Side-chain replacements in a nanobody against a nuclear transport factor 2 family protein

The target is a nuclear transport factor 2 family protein from Macrococcus.

Target sequence: MAYINFIMGWKNQDLQVLKEICDPGLKVFFVDSDNQQIEYDYHQFINLLDIRFQNVQDWQFDIINRYNRYDEELILSNVTRENSQQELIEPLAFCIFTFKKSKEPKLIRMYMETKLNQQKY

Starting nanobody, numbered sequentially along the chain: QVQLVETGGGLVQAGGSLRLSCVASGGDISKFEFGWFRQAPGKERDFVAGITAYRRITYYQDSVKGRFTISRDNAKNTVYLQMNSLKPEDTAVYYCKAELFDPDSFYPIYEVWGRGTLVTVSS

Structure prediction before any mutation:
Amino acid sequence: MAYINFIMGWKNQDLQVLKEICDPGLKVFFVDSDNQQIEYDYHQFINLLDIRFQNVQDWQFDIINRYNRYDEELILSNVTRENSQQELIEPLAFCIFTFKKSKEPKLIRMYMETKLNQQKY
Amino acid sequence: QVQLVETGGGLVQAGGSLRLSCVASGGDISKFEFGWFRQAPGKERDFVAGITAYRRITYYQDSVKGRFTISRDNAKNTVYLQMNSLKPEDTAVYYCKAELFDPDSFYPIYEVWGRGTLVTVSS
């Protein structure tokens, strides 16, 4: 399954593997609590991951569901990360990873809703 | 403020080679993420190649993979694009881009483009 290799690459913080799984036409969409949306392309996403992977972090992916649409597979996942002190750096995020079905499946789209269910308790 | 100036463009025959340079001034480039982009007449600006600041990983658009090589020399504040086996479809204005990201946000702190250098590949 294409998404397993992607998740393992991410959990291992292996940017070399991830840059090969990401399609050069990749679009990444982030939405935050201020109803602001930002769109990144392939090079911006790789650059963002380079920054994020400077320190070893514990990434958790909780797969909610999987859908198919023509030649695409959509993976719905909750995502969190903790630093080496087990402090939550990324509050709950919801992600949709879209893979192109082919001989060499590639990530073609990523959508992320961030800071979900955040409370001060 | 970092400023970027591209040099090394020109006219070259198909199958030839060129080396582009992106010289930065006004700051240290060691923390910056770099990319080369190109814009052919009547087209959108397209990604060509990138090089990361920390892991020094290079990555390429499929159409140039194996022909182009990006590299960086932080001591000289310079990023290079070696272009080999050039084709007429590589004709474009080539732009250098620098980005600095906040490790804790999704927004870039700083983004700057060079002014571009023209590459013309004749058949």

All structures and binding outcomes here are predictions from modelled complexes, not measurements.

Trial 1. The binder receives glycine in place of Tyr59, a CDR2 residue that lies against the target's helical Tyr42, His43 and Ile46 and hydrogen-bonds to Asn47 and the His43 backbone. The target is predicted to be engaged less well than by the parent (the best design so far, here the starting one). No reliable pose emerges, but losing the side chain presumably uncovers a largely nonpolar patch. The parent is kept.

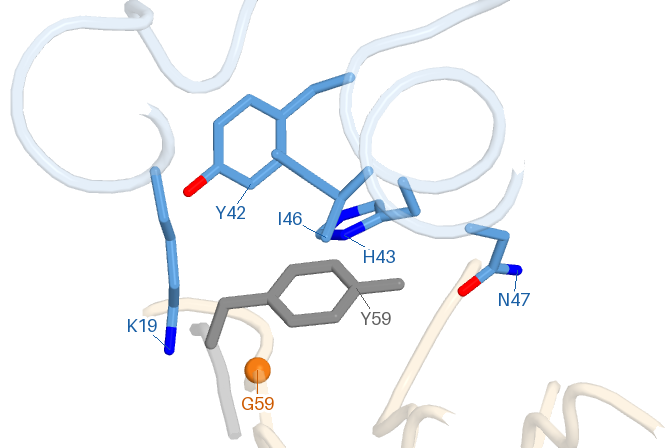
Glycine in place of binder Tyr59 near target Tyr42, His43, Ile46 and Asn47, with the old side chain gray, the new residue orange and the target blue. Throughout, dashed lines are the polar contacts of just the one model drawn; the text follows the consensus of the predictions, so the two can differ.

Trial 2. Lysine in place of Thr52 in CDR2 is combined with valine in place of Ser105 in CDR3. The threonine rests on target Asp50, and the serine's backbone hydrogen-bonds to target Arg52. The pair is likely very detrimental to binding and is discarded. The variant cannot be placed confidently; lysine may be too long for the space despite its complementary charge, though valine could also contribute.

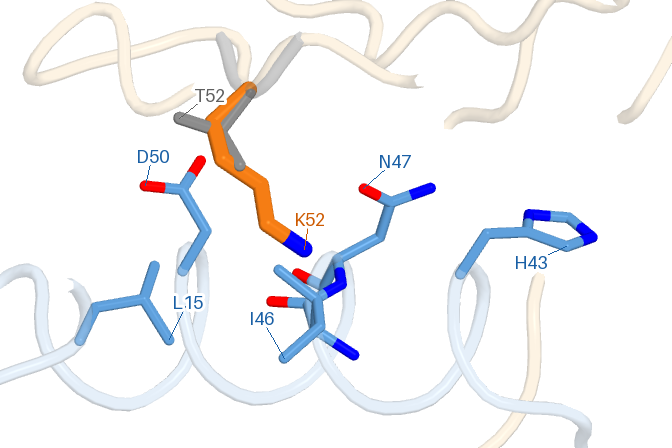
Lysine in place of binder Thr52, overlaid on the earlier pose, near target Ile46, Asn47 and Asp50.

Trial 3. The sole replacement is tyrosine in place of Thr52, the binder residue beside target Asp50. The binder's modelled hold loosens greatly, and threonine stays. Although the pose is uncertain, poor results with both lysine and tyrosine suggest little room between CDR2 and the target helix.

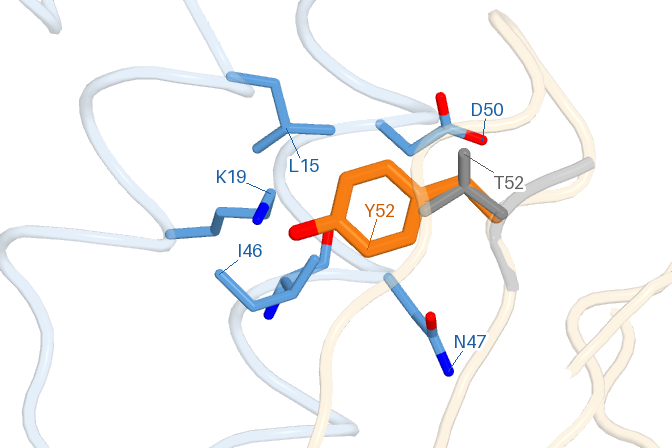
Tyrosine in place of binder Thr52, overlaid on the earlier pose, near target Ile46, Asn47 and Asp50.

Trial 4. The binder takes threonine in place of Tyr54 and leucine in place of Phe101. The CDR2 tyrosine covers target Asp50, Ile51 and Gln54, with a backbone hydrogen bond to Asp50; the CDR3 phenylalanine sits among target Tyr40, Gln44, Asn47, Leu48 and Ile51. These replacements are expected to weaken the complex severely and are dropped. No dependable pose results. Both shrink side chains around target Ile51, so lost packing is plausible, but their shares cannot be separated.

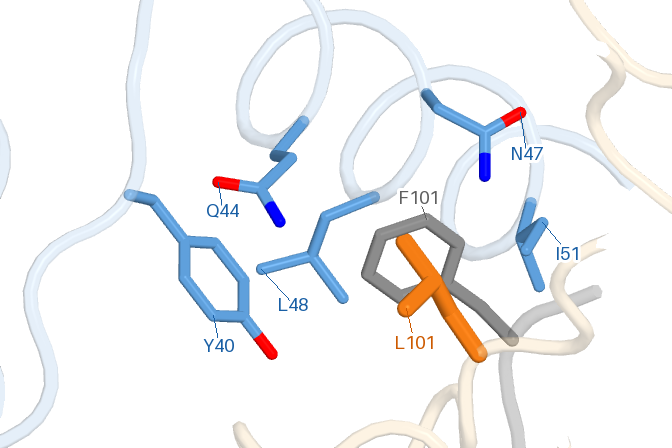
Leucine in place of binder Phe101, with target Tyr40, Gln44, Asn47, Leu48 and Ile51.

Trial 5. Serine is introduced in place of Ile57, which reaches from CDR2 to the target's helical Leu15, Gln16 and Lys19. For this variant, binding is expected to decrease relative to the parent, which is retained. Its contacts are unresolved, but a small polar side chain probably cannot cover the leucine and the hydrocarbon stem of the lysine.

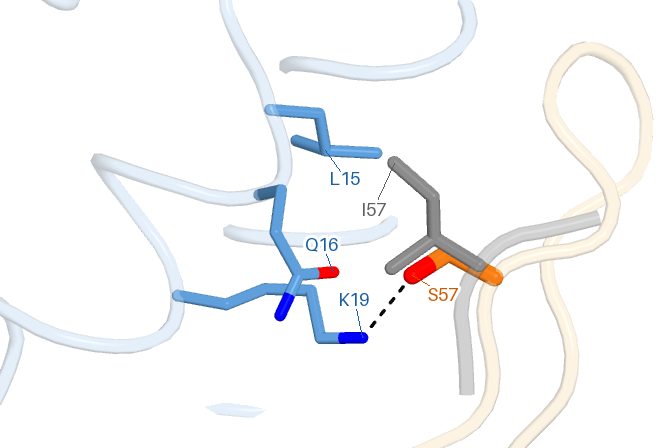
Serine in place of binder Ile57, with target Leu15, Gln16 and Lys19.

Trial 6. CDR2 receives serine in place of Tyr54 and glycine in place of Arg55. The tyrosine lies over target Asp50, Ile51 and Gln54, and the arginine touches target Leu15 and Phe53, hydrogen-bonding to the latter's backbone. Both bond to Asp50 through their own backbones. According to the structural model, the pair greatly decreases binding, and it is set aside. With no trustworthy pose, the tentative explanation is lost surface coverage and a more flexible loop.

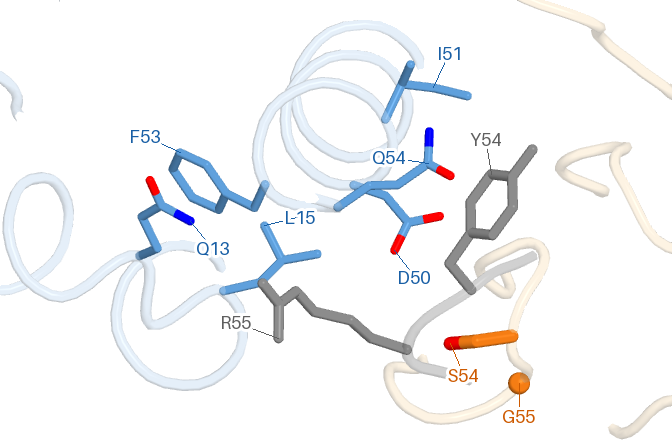
Serine and glycine in place of binder Tyr54 and Arg55, overlaid on the earlier pose, near target Leu15, Asp50, Phe53 and Gln54.

Trial 7. Phenylalanine in place of Tyr54 accompanies threonine in place of Glu99. The binder's tyrosine contacts target Asp50, Ile51 and Gln54, while its CDR3 glutamate hydrogen-bonds to target Gln44 and Asn47. Predicted engagement is poorer than with the parent, which stands. The geometry is uncertain. Since phenylalanine preserves the ring, threonine's shorter reach toward the target amides is a reasonable suspect, though the missing tyrosine hydroxyl may also matter.

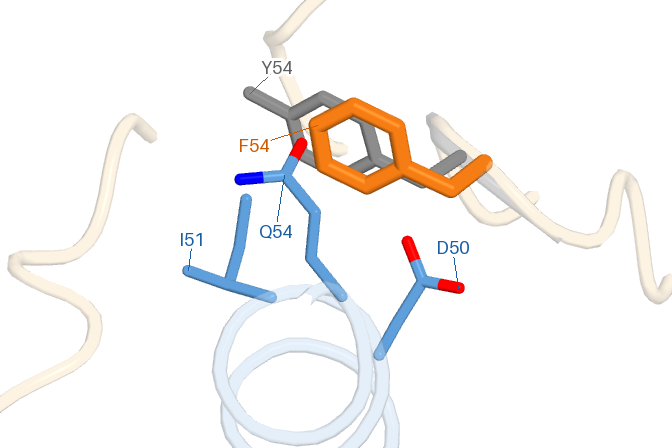
Phenylalanine in place of binder Tyr54, with target Asp50, Ile51 and Gln54.

Trial 8. The binder carries arginine in place of Glu33 and histidine in place of Tyr59. The CDR1 glutamate touches target Asn47 and the similarly charged Asp50; the tyrosine spans target Tyr42, His43, Ile46 and Asn47. The combination is likely highly detrimental to binding and is not adopted. No convincing pose is found. Arginine should remove the repulsion, but its bulk, or histidine's polarity on the nonpolar patch, may outweigh that benefit.

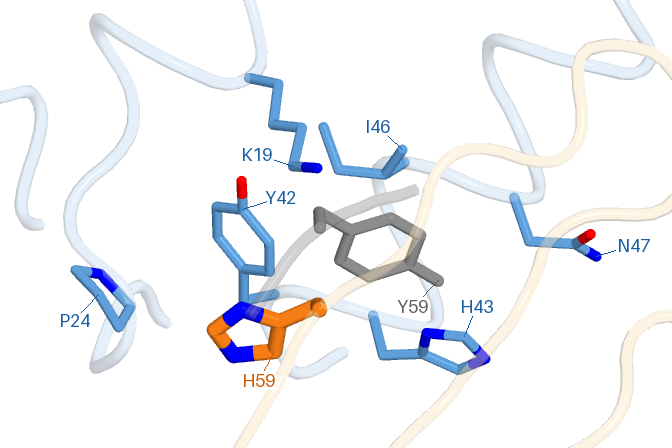
Histidine in place of binder Tyr59, with target Tyr42, His43, Ile46 and Asn47.

Trial 9. CDR3 takes leucine in place of Phe106, which contacts target Phe30, Arg52, Met112 and Thr114 and makes a backbone hydrogen bond to target Tyr40. The predicted hold is essentially unchanged, so the parent continues. Leucine keeps only the Phe30 contact and the backbone bond, suggesting that the ring's wider reach adds little.

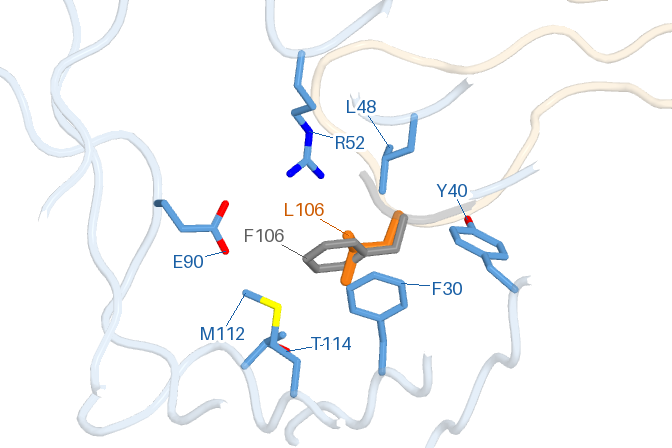
Leucine in place of binder Phe106, with target Phe30, Tyr40, Arg52, Met112 and Thr114.

Trial 10. CDR3 receives valine in place of Phe101, glutamate in place of Phe106 and glycine in place of Pro108. All the original residues contact target Tyr40, with Phe101 also covering target Leu48 and Ile51, and Phe106 reaching target Phe30. The set is expected to weaken the complex greatly and is rejected. The pose is indeterminate; reduced packing, a partly buried charge and a looser loop are all possible causes.

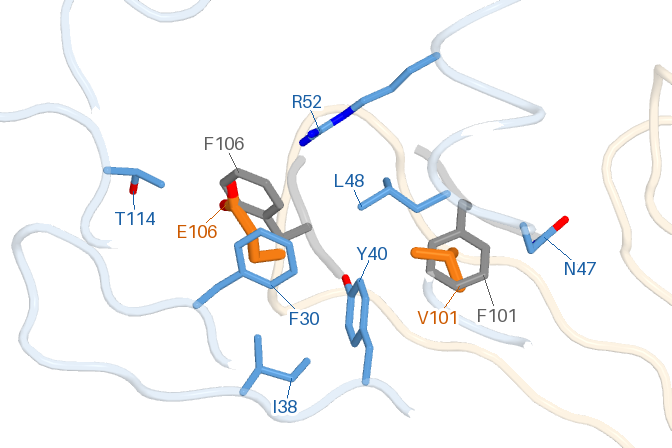
Valine and glutamate in place of binder Phe101 and Phe106, with target Phe30, Tyr40, Leu48 and Arg52.

Trial 11. The binder has isoleucine in place of Pro108, which leans on Tyr40 in a target strand. Binding is expected to increase, and this variant becomes the parent. Isoleucine keeps the packing and adds a backbone hydrogen bond to Tyr40, plausibly because it has the amide hydrogen that proline lacks. Nearby, binder Phe106 exchanges target Arg52 for Asp32 and Ile38, and binder Pro103 eases away from target Ile51.

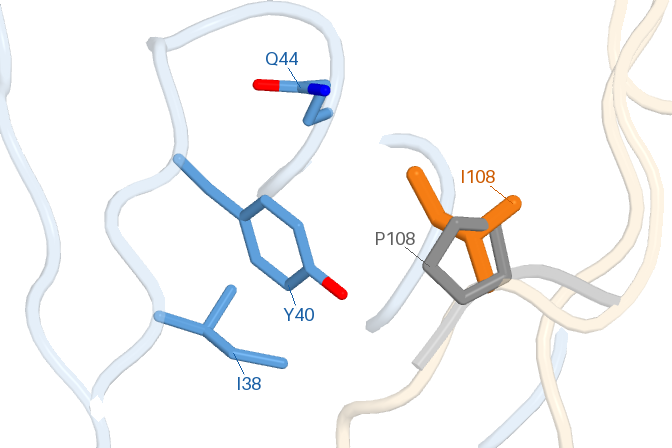
Isoleucine in place of binder Pro108, with target Ile38, Tyr40 and Gln44.

Trial 12. The replacements are tyrosine in place of Glu33, lysine in place of Tyr59 and glycine in place of Pro103. In this parent, Glu33 contacts target Asn47, Asp50 and Ile51; Tyr59 spans target Lys19, Tyr42, His43, Ile46 and Asn47; and Pro103 only grazes target Ile51, Arg52 and Arg81. The model indicates a large decrease in binding, and none is kept. Without a credible pose, crowding at position 33, added loop flexibility and a positive charge near target Lys19 remain conjectures.

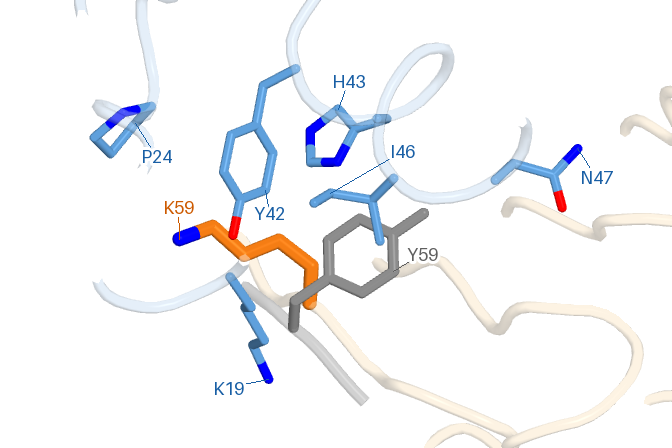
Lysine in place of binder Tyr59, with target Lys19, Tyr42, His43 and Ile46.

Trial 13. Glutamate is introduced in place of Pro103, the CDR3 residue that brushes target Ile51, Arg52 and Arg81. The target is predicted to be engaged about as well as by the parent, which remains. Glutamate rests on Ile51 and bonds through its backbone to Arg52. It forms no salt bridge with either arginine, which may explain why the charge brings no evident gain.

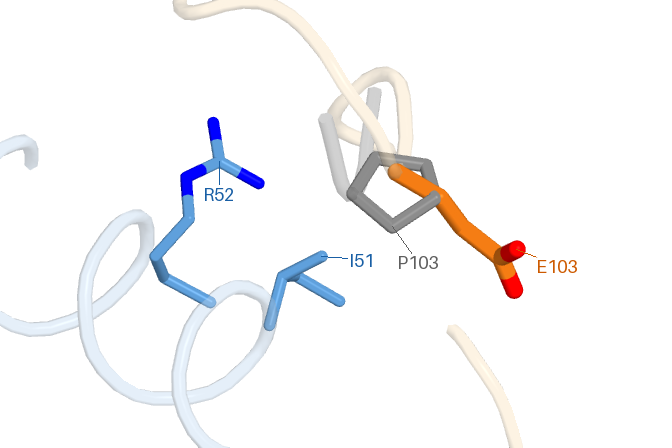
Glutamate in place of binder Pro103, with target Ile51 and Arg52.

Trial 14. Tyrosine in place of Ile57 and isoleucine in place of Tyr59 join glutamate in place of Pro103. Ile57 covers target Leu15, Gln16 and Lys19, Tyr59 packs and hydrogen-bonds along the target helix from Tyr42 to Asn47, and Pro103 is peripheral. The set is likely beneficial for binding and is carried forward. Tyr57 meets the same target residues as before, while Ile59 still covers Tyr42, His43 and Ile46 without the hydrogen bonds. Binder Glu99 switches its bond from target Asn47 to Gln44, and binder Glu33 stops packing against Asp50. Because Glu103 was neutral alone and makes scant contact here, better nonpolar fit in CDR2 is the likelier cause, though neither replacement there is isolated.

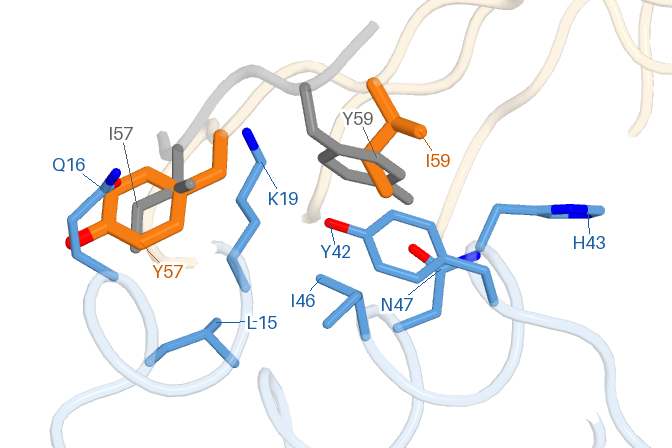
Tyrosine and isoleucine in place of binder Ile57 and Tyr59, with target Leu15, Gln16, Lys19, Tyr42, His43 and Ile46.

Trial 15. The current parent receives serine in place of Tyr54 and glycine in place of Arg55. Tyr54 still covers target Asp50, Ile51 and Gln54, and Arg55 now has a salt bridge to Asp50 alongside its Leu15 and Phe53 contacts. The modelled hold loosens, and the pair is dropped. Ser54 hydrogen-bonds to Asp50, but Gly55 makes no lasting contact. Binder Ala53 also loses its backbone bond to Asp50, and framework Phe37 leaves target His43. The serine's new bond apparently cannot repay the lost packing and charge pairing.

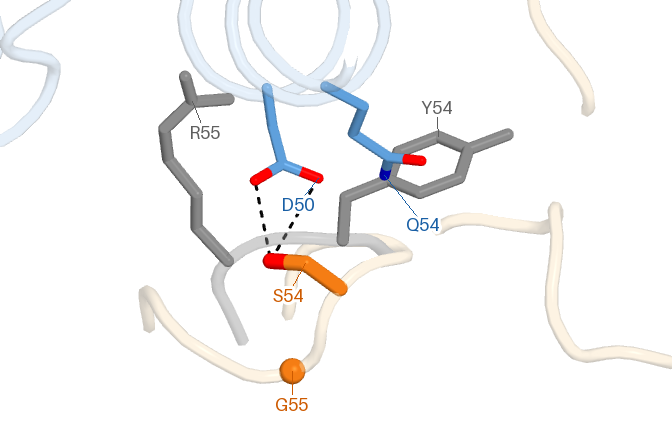
Serine and glycine in place of binder Tyr54 and Arg55, with the old binder overlaid on the new pose, near target Asp50 and Gln54.

Trial 16. CDR1 takes alanine in place of Glu33, which touches target Asn47 and lies near the negative charge of target Asp50. This is expected to strengthen the complex, and the variant becomes the parent. Alanine preserves the Asn47 contact, and binder Arg55 now also packs against Asp50. It probably relieves repulsion without the bulk of the arginine or tyrosine tried earlier.

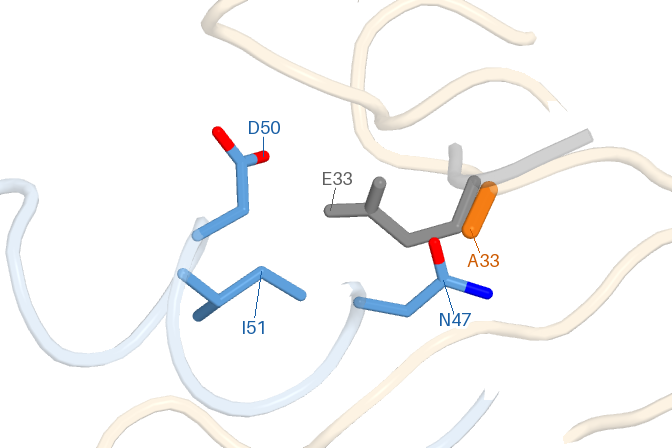
Alanine in place of binder Glu33, with target Asn47, Asp50 and Ile51.

Trial 17. CDR3 receives asparagine in place of Phe106 and leucine in place of Ile109. Phe106 contacts target Phe30, Asp32, Ile38 and Thr114 and bonds through its backbone to Tyr40; Ile109 has no persistent target contact. Binding is expected to rise above the parent's, and both replacements are kept. Asn106 retains the Phe30 contact and Tyr40 bond and adds a hydrogen bond to target Arg52. Binder Glu103 gains hydrogen bonds to target Arg81 and Ser84, while binder Tyr54 loses packing on Asp50 and Ile51. The new polar contacts may explain the gain, although Leu109, still without steady contact, could help by shaping the loop.

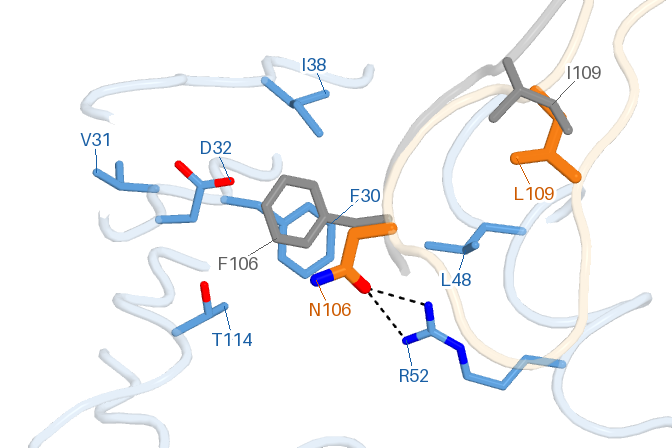
Asparagine and leucine in place of binder Phe106 and Ile109, with target Phe30, Asp32, Ile38, Arg52 and Thr114.

The best design overall is that of trial 17, carrying Ala33, Tyr57, Ile59, Glu103, Asn106, Ile108 and Leu109. Its interface is modelled with confidence, and its predicted binding is far better than that of the starting nanobody.

Final sequence: QVQLVETGGGLVQAGGSLRLSCVASGGDISKFAFGWFRQAPGKERDFVAGITAYRRYTIYQDSVKGRFTISRDNAKNTVYLQMNSLKPEDTAVYYCKAELFDEDSNYILYEVWGRGTLVTVSS

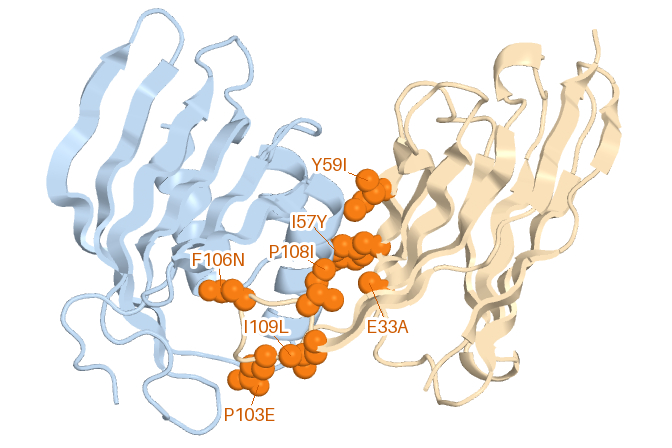
The whole final complex, with the target pale blue, the binder pale orange and side chains that differ from the start as orange spheres.

Against the target's helices, the predictions favor substantial, largely nonpolar side chains in CDR2: tyrosine or isoleucine at binder position 57 over Leu15, Gln16 and Lys19, and either at 59 over Tyr42, His43 and Ile46. Around target Asp50, they favor a compact Thr52, retention of Tyr54 and Arg55 together, and a small, uncharged residue at binder position 33.

In CDR3, they favor keeping Glu99 opposite target Gln44 and Asn47, and Phe101 against target Tyr40, Leu48 and Ile51, although these were only replaced in combinations. Target Tyr40 offers backbone hydrogen bonds to binder positions 106 and 108, the latter better served by isoleucine than proline. Position 106 needs no aromatic ring and accommodates an asparagine that reaches target Arg52, while 103 tolerates glutamate.

The predictions argue against bulk at binder position 52, shrinking 57 to serine or 59 to glycine, and trimming 54 and 55 together. More tentatively, they disfavor negative or large side chains at 33, histidine or lysine at 59, and smaller residues at 101.